Biochemist: Our starting design is an 88-residue minibinder against a Tetrasphaera 4-phosphopantetheinyl transferase, possibly one domain of it.

Target: MRIVVLGATPQGSGVALVRDALASPVARVTRLCPRCGSSRHGPVIATGVTPRHWVSVSHSPQATVVVLDTAGPVGVDIEPLDRADAAVLGQWTATEAALKATGRGLADDPDSVRLLEGDWAGDCLLEVPGPATPYRVRVTRVDVAGHAARVAQLIPALGAGRHTPRSG

Binder: MSLEAIIAYQELSLEKGRVKKIFGIAMMQFFNLKAFDYIKDKISDEEKEKLLEYNKNKNFKEYLKLLKELYKRIYGSGDYEKYLKRYR

Structure prediction before any mutation:
């Protein structure tokens, strides 16, 4: 996992920031709304690179965090510390990062996310409802000055099958 | 979190009575600030003042009513109904 912490960036800069961090002339970086397929909004995605990169971007007025990983889906969320009480920010940033890692983000009820281990303000293991089986998500704190900041990594499902069928 | 998802969350929060709990109040105020950030550059100073006052005073029904009116003006009638169906 690679975490890039930046200061304030222009609105909508996520695509350019991910492209710069990948530093690959073959990478295709766009937004893709999972609901309508538009490239004008939705999460930033990267394709055309080997190995595959999963990416997540979060902005505030004073900071931007870009997360890249080759091991699996990731999410990141940051909020300025002055936006709410620490308990609200801890639970929200952990929840939002986890929802982003599962790809179920905006569609899911944030209240359905369950704390399995740790605590909302610290490193934790979360369970997110899935269509067939629950997702398990590891959430860790990231130091970003003046912010609550969390990264999330989707844990591969147990018994998900590591066998790749062979043709021929 | 999209503005449509915030509107849906706030509607359900009122229906579920989250305003009767300190944490629920704090979460609703936080989400109202996020909604404000989406639209603040597209509304008048008077509308900004009303939203901020409603949020500060925990007038969540009035906040949501005004937010929905502004949403319709800015974006047209709304995708947030899809989120409401998912949460119910």
């Amino acid at each position: 996992m690679r975490i890039v912490v930046l200061g304030a960036t222009p609105q909508g800069s996520g695509v350019a920031l991910v492209r710069d961090a990948l530093a690959s002339p073959v990478a295709r970086v766009t937004r893709l709304c999972p609901r309508c397929g538009s490239s004008r909004h939705g999460p930033v995605i990267a394709t055309g690179v080997t190995p595959r990169h999963w990416v997540s971007v979060s902005h505030s007025p004073q900071a931007t965090v870009v997360v890249l990983d080759t091991a699996g889906p990731v999410g990141v969320d940051i909020e300025p510390l002055d936006r709410a009480d620490a308990a609200v920010l801890g639970q929200w940033t952990a929840t939002e990062a986890a929802l982003k890692a599962t790809g179920r983000g905006l569609a899911d009820d944030p209240d359905s996310v369950r704390l399995l281990e740790g605590d909302w303000a610290g490193d934790c293991l979360l369970e997110v409802p899935g269509p067939a089986t629950p997702y398990r998500v590891r959430v860790t704190r990231v130091d970003v000055a003046g912010h609550a900041a969390r990264v999330a990594q989707l844990i591969p499902a147990l018994g998900a099958g590591r066998h790749t069928p062979r043709s021929g | 979190m999209s503005l449509e998802a915030i509107i849906a969350y706030q509607e359900l929060s009122l229906e579920k009575g989250r305003v009767k709990k300190i944490f629920g109040i704090a979460m609703m105020q936080f989400f109202n600030l996020k909604a404000f950030d989406y639209i603040k550059d597209k509304i008048s100073d008077e509308e900004k003042e009303k939203l901020l006052e409603y949020n500060k005073n925990k007038n969540f029904k009035e906040y949501l009513k005004l937010l929905k009116e502004l949403y319709k003006r800015i974006y047209g009638s709304g995708d947030y109904e899809k989120y409401l169906k998912r949460y119910r």

How does the binder sit?

Structural biologist: Its second helix lays F23, M27, F30 and F31 against the target's surface around V88 and W92, while K34 and D37 form salt bridges with target E79 and R83. Binder Y9, K16 and R18 meet target residues D109 to D111, and binder Y83, R86 and Y87 line the target's L106 to D109 loop. These structures are computed, and every outcome comes from comparing predicted interfaces rather than from measurement.

Biochemist: What does I to E at position 22 of the binder do?

Structural biologist: Computed binding goes up, and E22 is carried forward. Neither side chain keeps a steady contact with the target, so the contacts don't explain the gain.

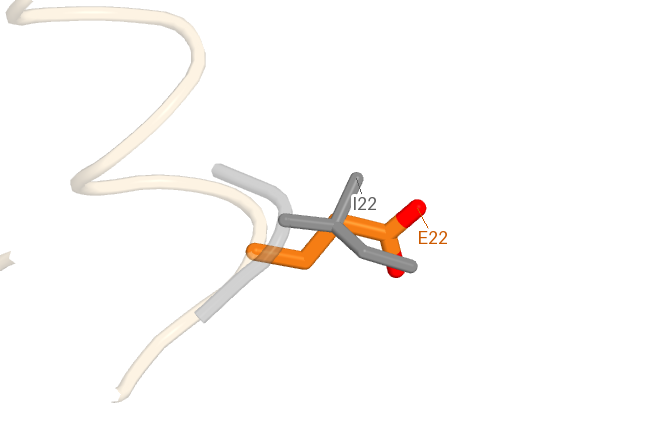
I to E at position 22, with the old side chain gray and the new orange; target residues, blue elsewhere, are too distant to appear. In every panel, a dashed line is a polar contact in that particular model; the text counts only contacts that most of the models share.

Biochemist: And F to Y at position 23?

Structural biologist: This candidate is predicted to bind more weakly than the best design so far. Tyrosine hydrogen-bonds to target Q91 but gives up phenylalanine's packing against A87, apparently a poor trade.

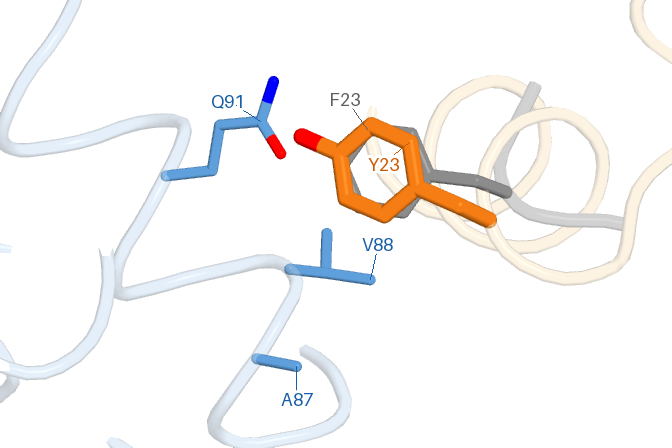
F to Y at position 23, with target A87, V88 and Q91.

Biochemist: What about D to L at position 37?

Structural biologist: Computed binding drops sharply. Leucine touches target R83 but cannot pair with its charge as aspartate does. The binder also shifts, breaking the links from its Y9 and K16 to target D111 and D109.

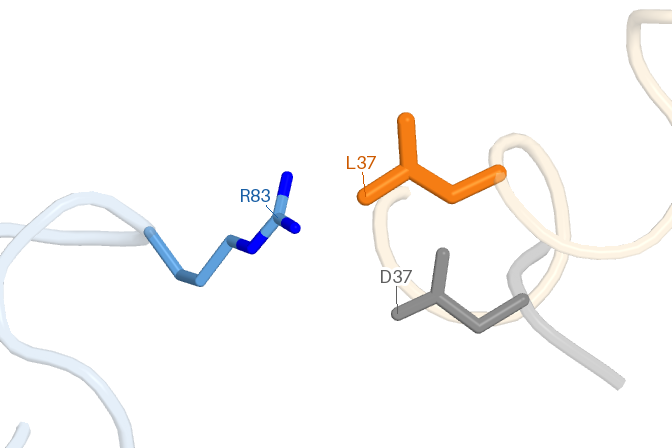
D to L at position 37, beside target R83.

Biochemist: And D to S at position 37?

Structural biologist: Predicted binding goes down. Serine makes no lasting contact, and binder L33 loses its backbone hydrogen bond to target R83. Both substitutions remove the salt bridge, suggesting that the negative charge matters.

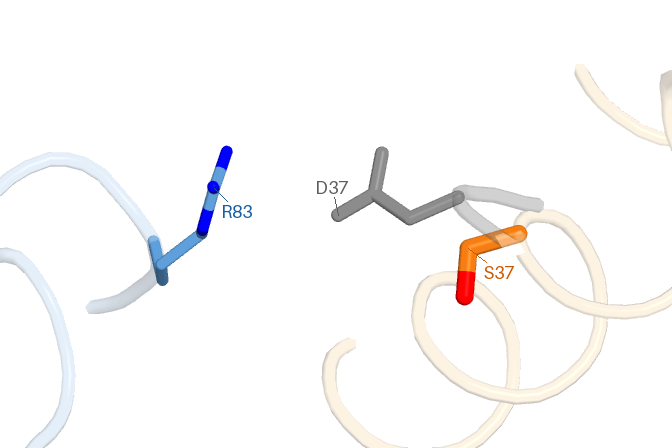
D to S at position 37, beside target R83.

Biochemist: How does N to D at position 59 fare?

Structural biologist: Computed binding is about the same, so N59 stays. Neither residue engages the target steadily from this loop.

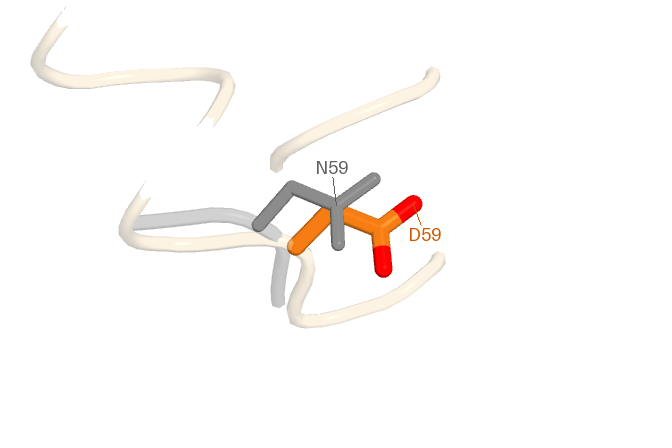
N to D at position 59, with no target residue near enough to draw.

Biochemist: What happens with Y to H at position 9?

Structural biologist: The candidate is predicted to bind far more weakly. Tyrosine rests on target P110 and hydrogen-bonds to D111, whereas histidine meets L106 in a shifted pose. The shorter side chain probably cannot span the same gap.

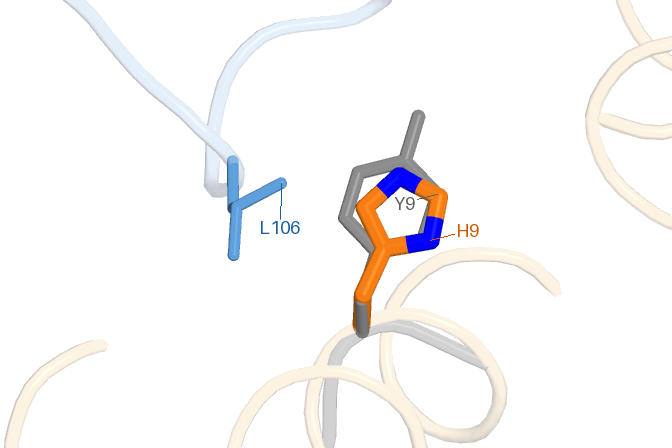
Y to H at position 9, near target L106, with the old binder laid onto the new pose.

Biochemist: And K to L at position 34?

Structural biologist: Computed binding falls steeply. Leucine only grazes target E79, the salt bridge is gone, and the binder moves. A hydrocarbon side chain offers that carboxylate no partner.

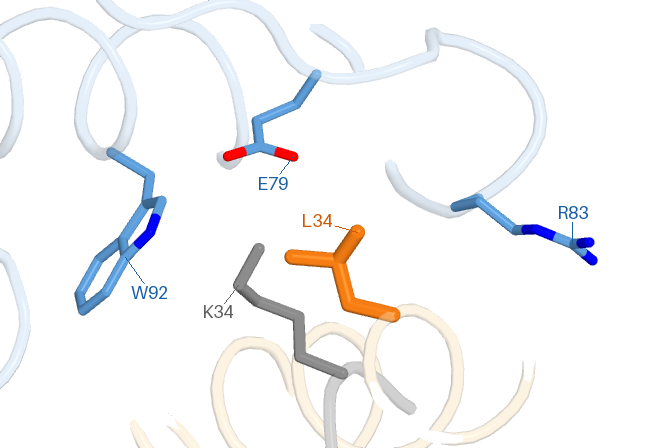
K to L at position 34, with target E79, R83 and W92.

Biochemist: What about K to D at position 34?

Structural biologist: Much weaker binding is predicted. The candidate cannot be placed reliably, so its contacts are unknown, though repulsion from target E79 is a plausible cause.

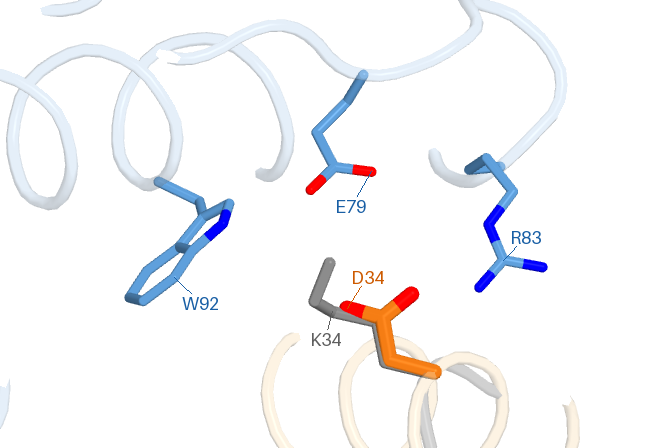
K to D at position 34, laid onto the earlier pose, with target E79, R83 and W92.

Biochemist: What does M to R at position 27 do?

Structural biologist: Computed binding goes far down. Methionine nestles against target V88 and W92, while arginine yields no trustworthy pose. That greasy patch probably tolerates a charge poorly.

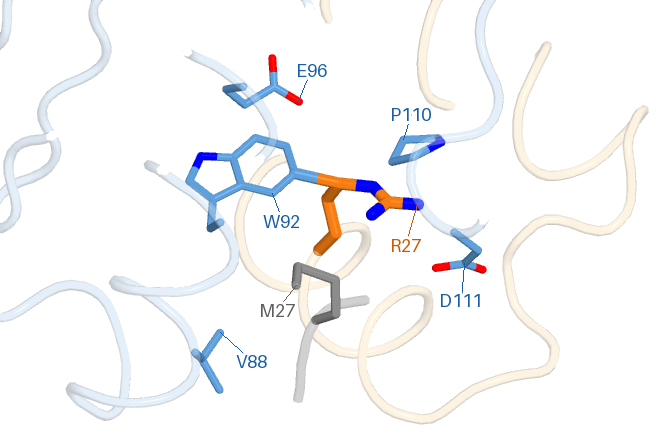
M to R at position 27, with target V88, W92, E96, P110 and D111.

Biochemist: And Y to H at position 83?

Structural biologist: Predicted binding is essentially unchanged, and the substitution is not kept. Either ring leans against target L106.

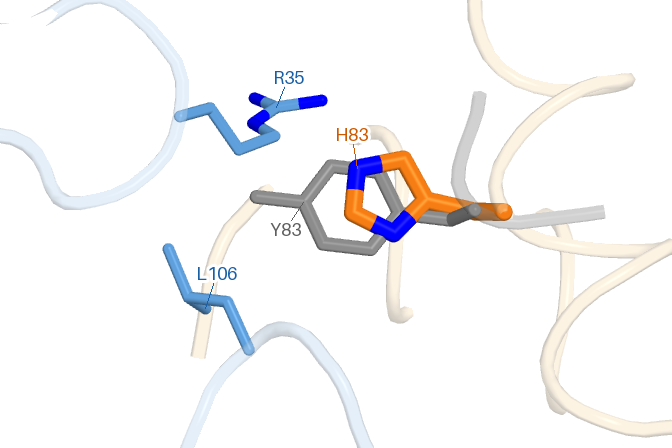
Y to H at position 83, with target R35 and L106.

Biochemist: How about M to G at position 27?

Structural biologist: This one is predicted to bind much more weakly. Glycine loses target V88 and scarcely reaches W92, and the pose changes. The missing hydrophobic bulk is a likely reason, and glycine can also loosen a helix.

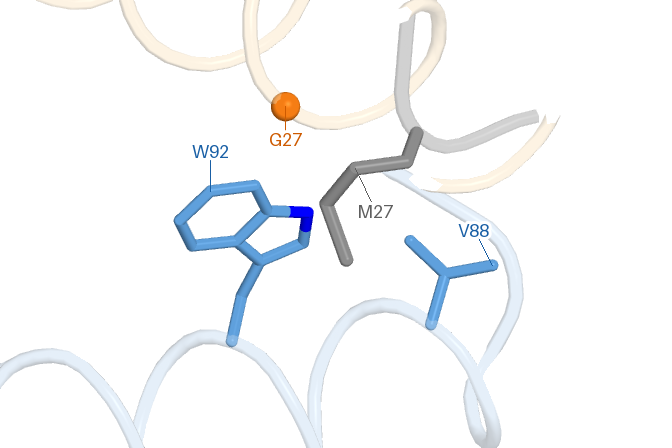
M to G at position 27, with target V88 and W92.

Biochemist: What comes of Y to V at position 83?

Structural biologist: Computed binding rises, so V83 joins E22 in the best design so far. Valine makes less contact with target L106 than tyrosine does, and binder K16 loses its salt bridge to target D109, so the contacts leave this gain unexplained.

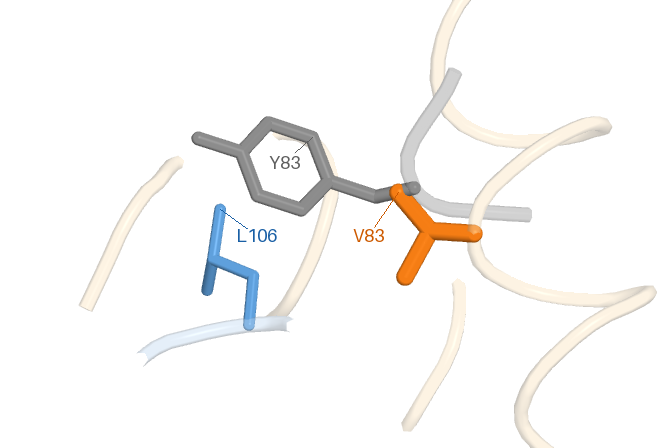
Y to V at position 83, beside target L106.

Biochemist: And F to H at position 23?

Structural biologist: Computed binding holds about level, and F23 stays. Like tyrosine, histidine hydrogen-bonds to target Q91, but it keeps the packing against both A87 and V88, which may be why it is tolerated.

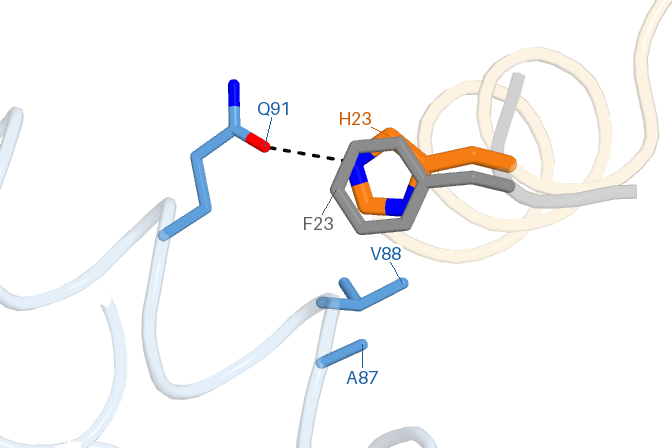
F to H at position 23, with target A87, V88 and Q91.

Biochemist: What about K to R at position 34?

Structural biologist: Predicted binding drops a long way. Arginine keeps the salt bridge to target E79 but lacks lysine's packing against W92, and binder Y9 loses its hold on target D111. Positive charge alone seems insufficient, so shape probably matters too.

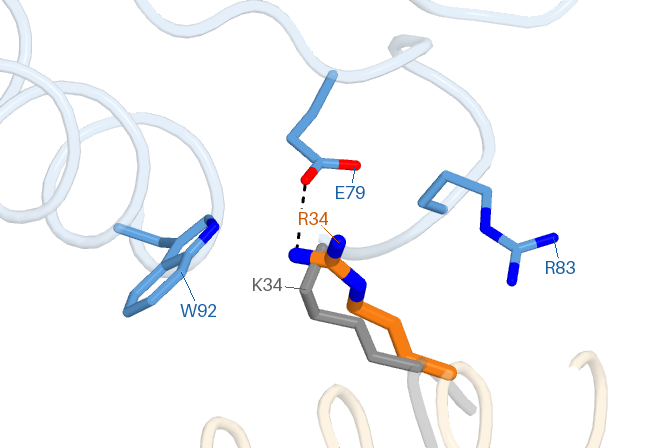
K to R at position 34, with target E79, R83 and W92.

Biochemist: How does Y to W at position 87 fare?

Structural biologist: The candidate is predicted to bind more tightly, and W87 is carried forward. Tryptophan keeps tyrosine's contacts with target D108, D109 and P110, reaches L106, and hydrogen-bonds to the backbone of L106 and D108. Its larger ring, with an NH donor, seems to suit this loop. Binder K16 also regains its salt bridge.

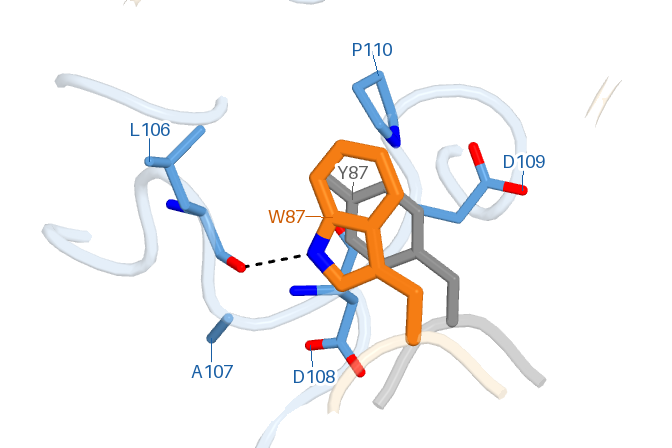
Y to W at position 87, with target L106 through P110.

Biochemist: And F to Y at position 31?

Structural biologist: Computed binding goes down sharply. Phenylalanine lies against target W92, whereas tyrosine contacts L106 and hydrogen-bonds to E96. The binder shifts, and its Y9 loses the hydrogen bond to target D111. Satisfying the added hydroxyl may pull the interface out of register.

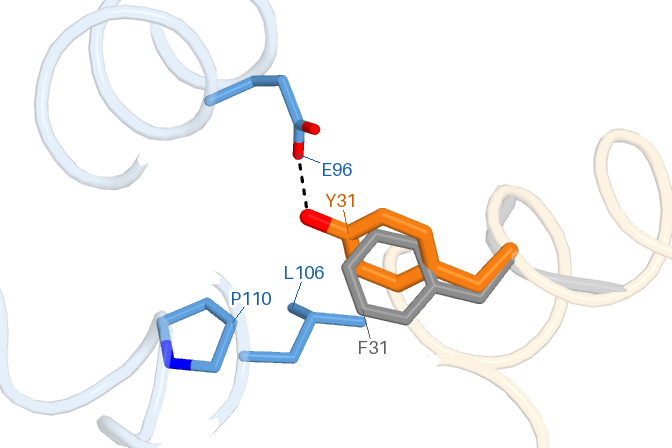
F to Y at position 31, with target E96, L106 and P110, and the old binder laid onto the new pose.

Biochemist: What does K to H at position 34 do?

Structural biologist: Weaker binding is predicted, so K34 stays. Histidine, usually uncharged, hydrogen-bonds to target E79, which probably falls short of replacing the salt bridge.

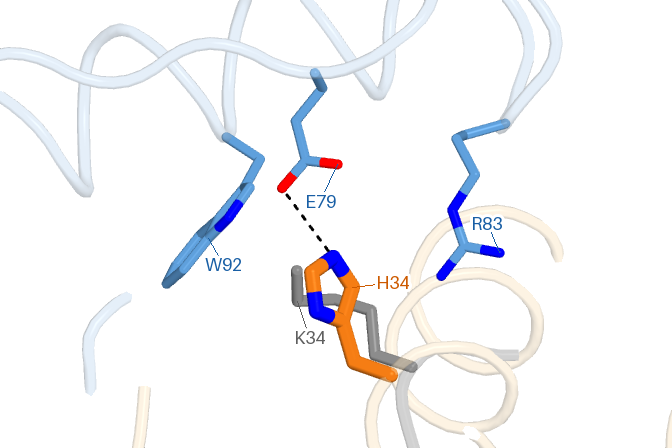
K to H at position 34, with target E79, R83 and W92.

Biochemist: Which design is best overall?

Structural biologist: The one combining I to E at position 22, Y to V at position 83 and Y to W at position 87. It is predicted to bind far more tightly than the start, with a confidently modelled interface.

Its sequence is: MSLEAIIAYQELSLEKGRVKKEFGIAMMQFFNLKAFDYIKDKISDEEKEKLLEYNKNKNFKEYLKLLKELYKRIYGSGDYEKVLKRWR

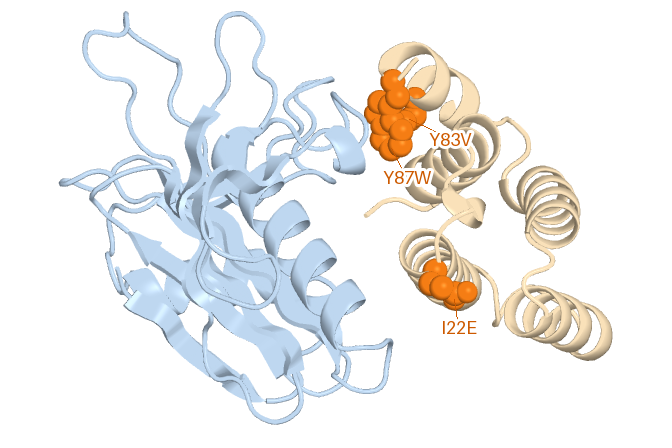
The final complex, with the target pale blue, the binder pale orange and the substituted side chains as orange spheres.

Biochemist: So what does this target want from a binder?

Structural biologist: The predictions favor a hydrophobic core flanked by matched charges. Binder M27, F31 and the unvaried F30 cover the target's V88 and W92 patch, alongside F or H at position 23. Lysine at 34 and aspartate at 37 pair with target E79 and R83. Tyrosine at 9 reaches target D111, and tryptophan at 87 fits the neighboring loop. Glutamate at 22 and valine at 83 are favored too, without a clear structural reason.

They disfavor arginine or glycine at 27, losing the charge at 37, histidine at 9, and every replacement tried for K34, even arginine. Tyrosine at 23 or 31 is also best avoided: each gains a hydrogen bond but gives up existing packing, and computed binding goes down.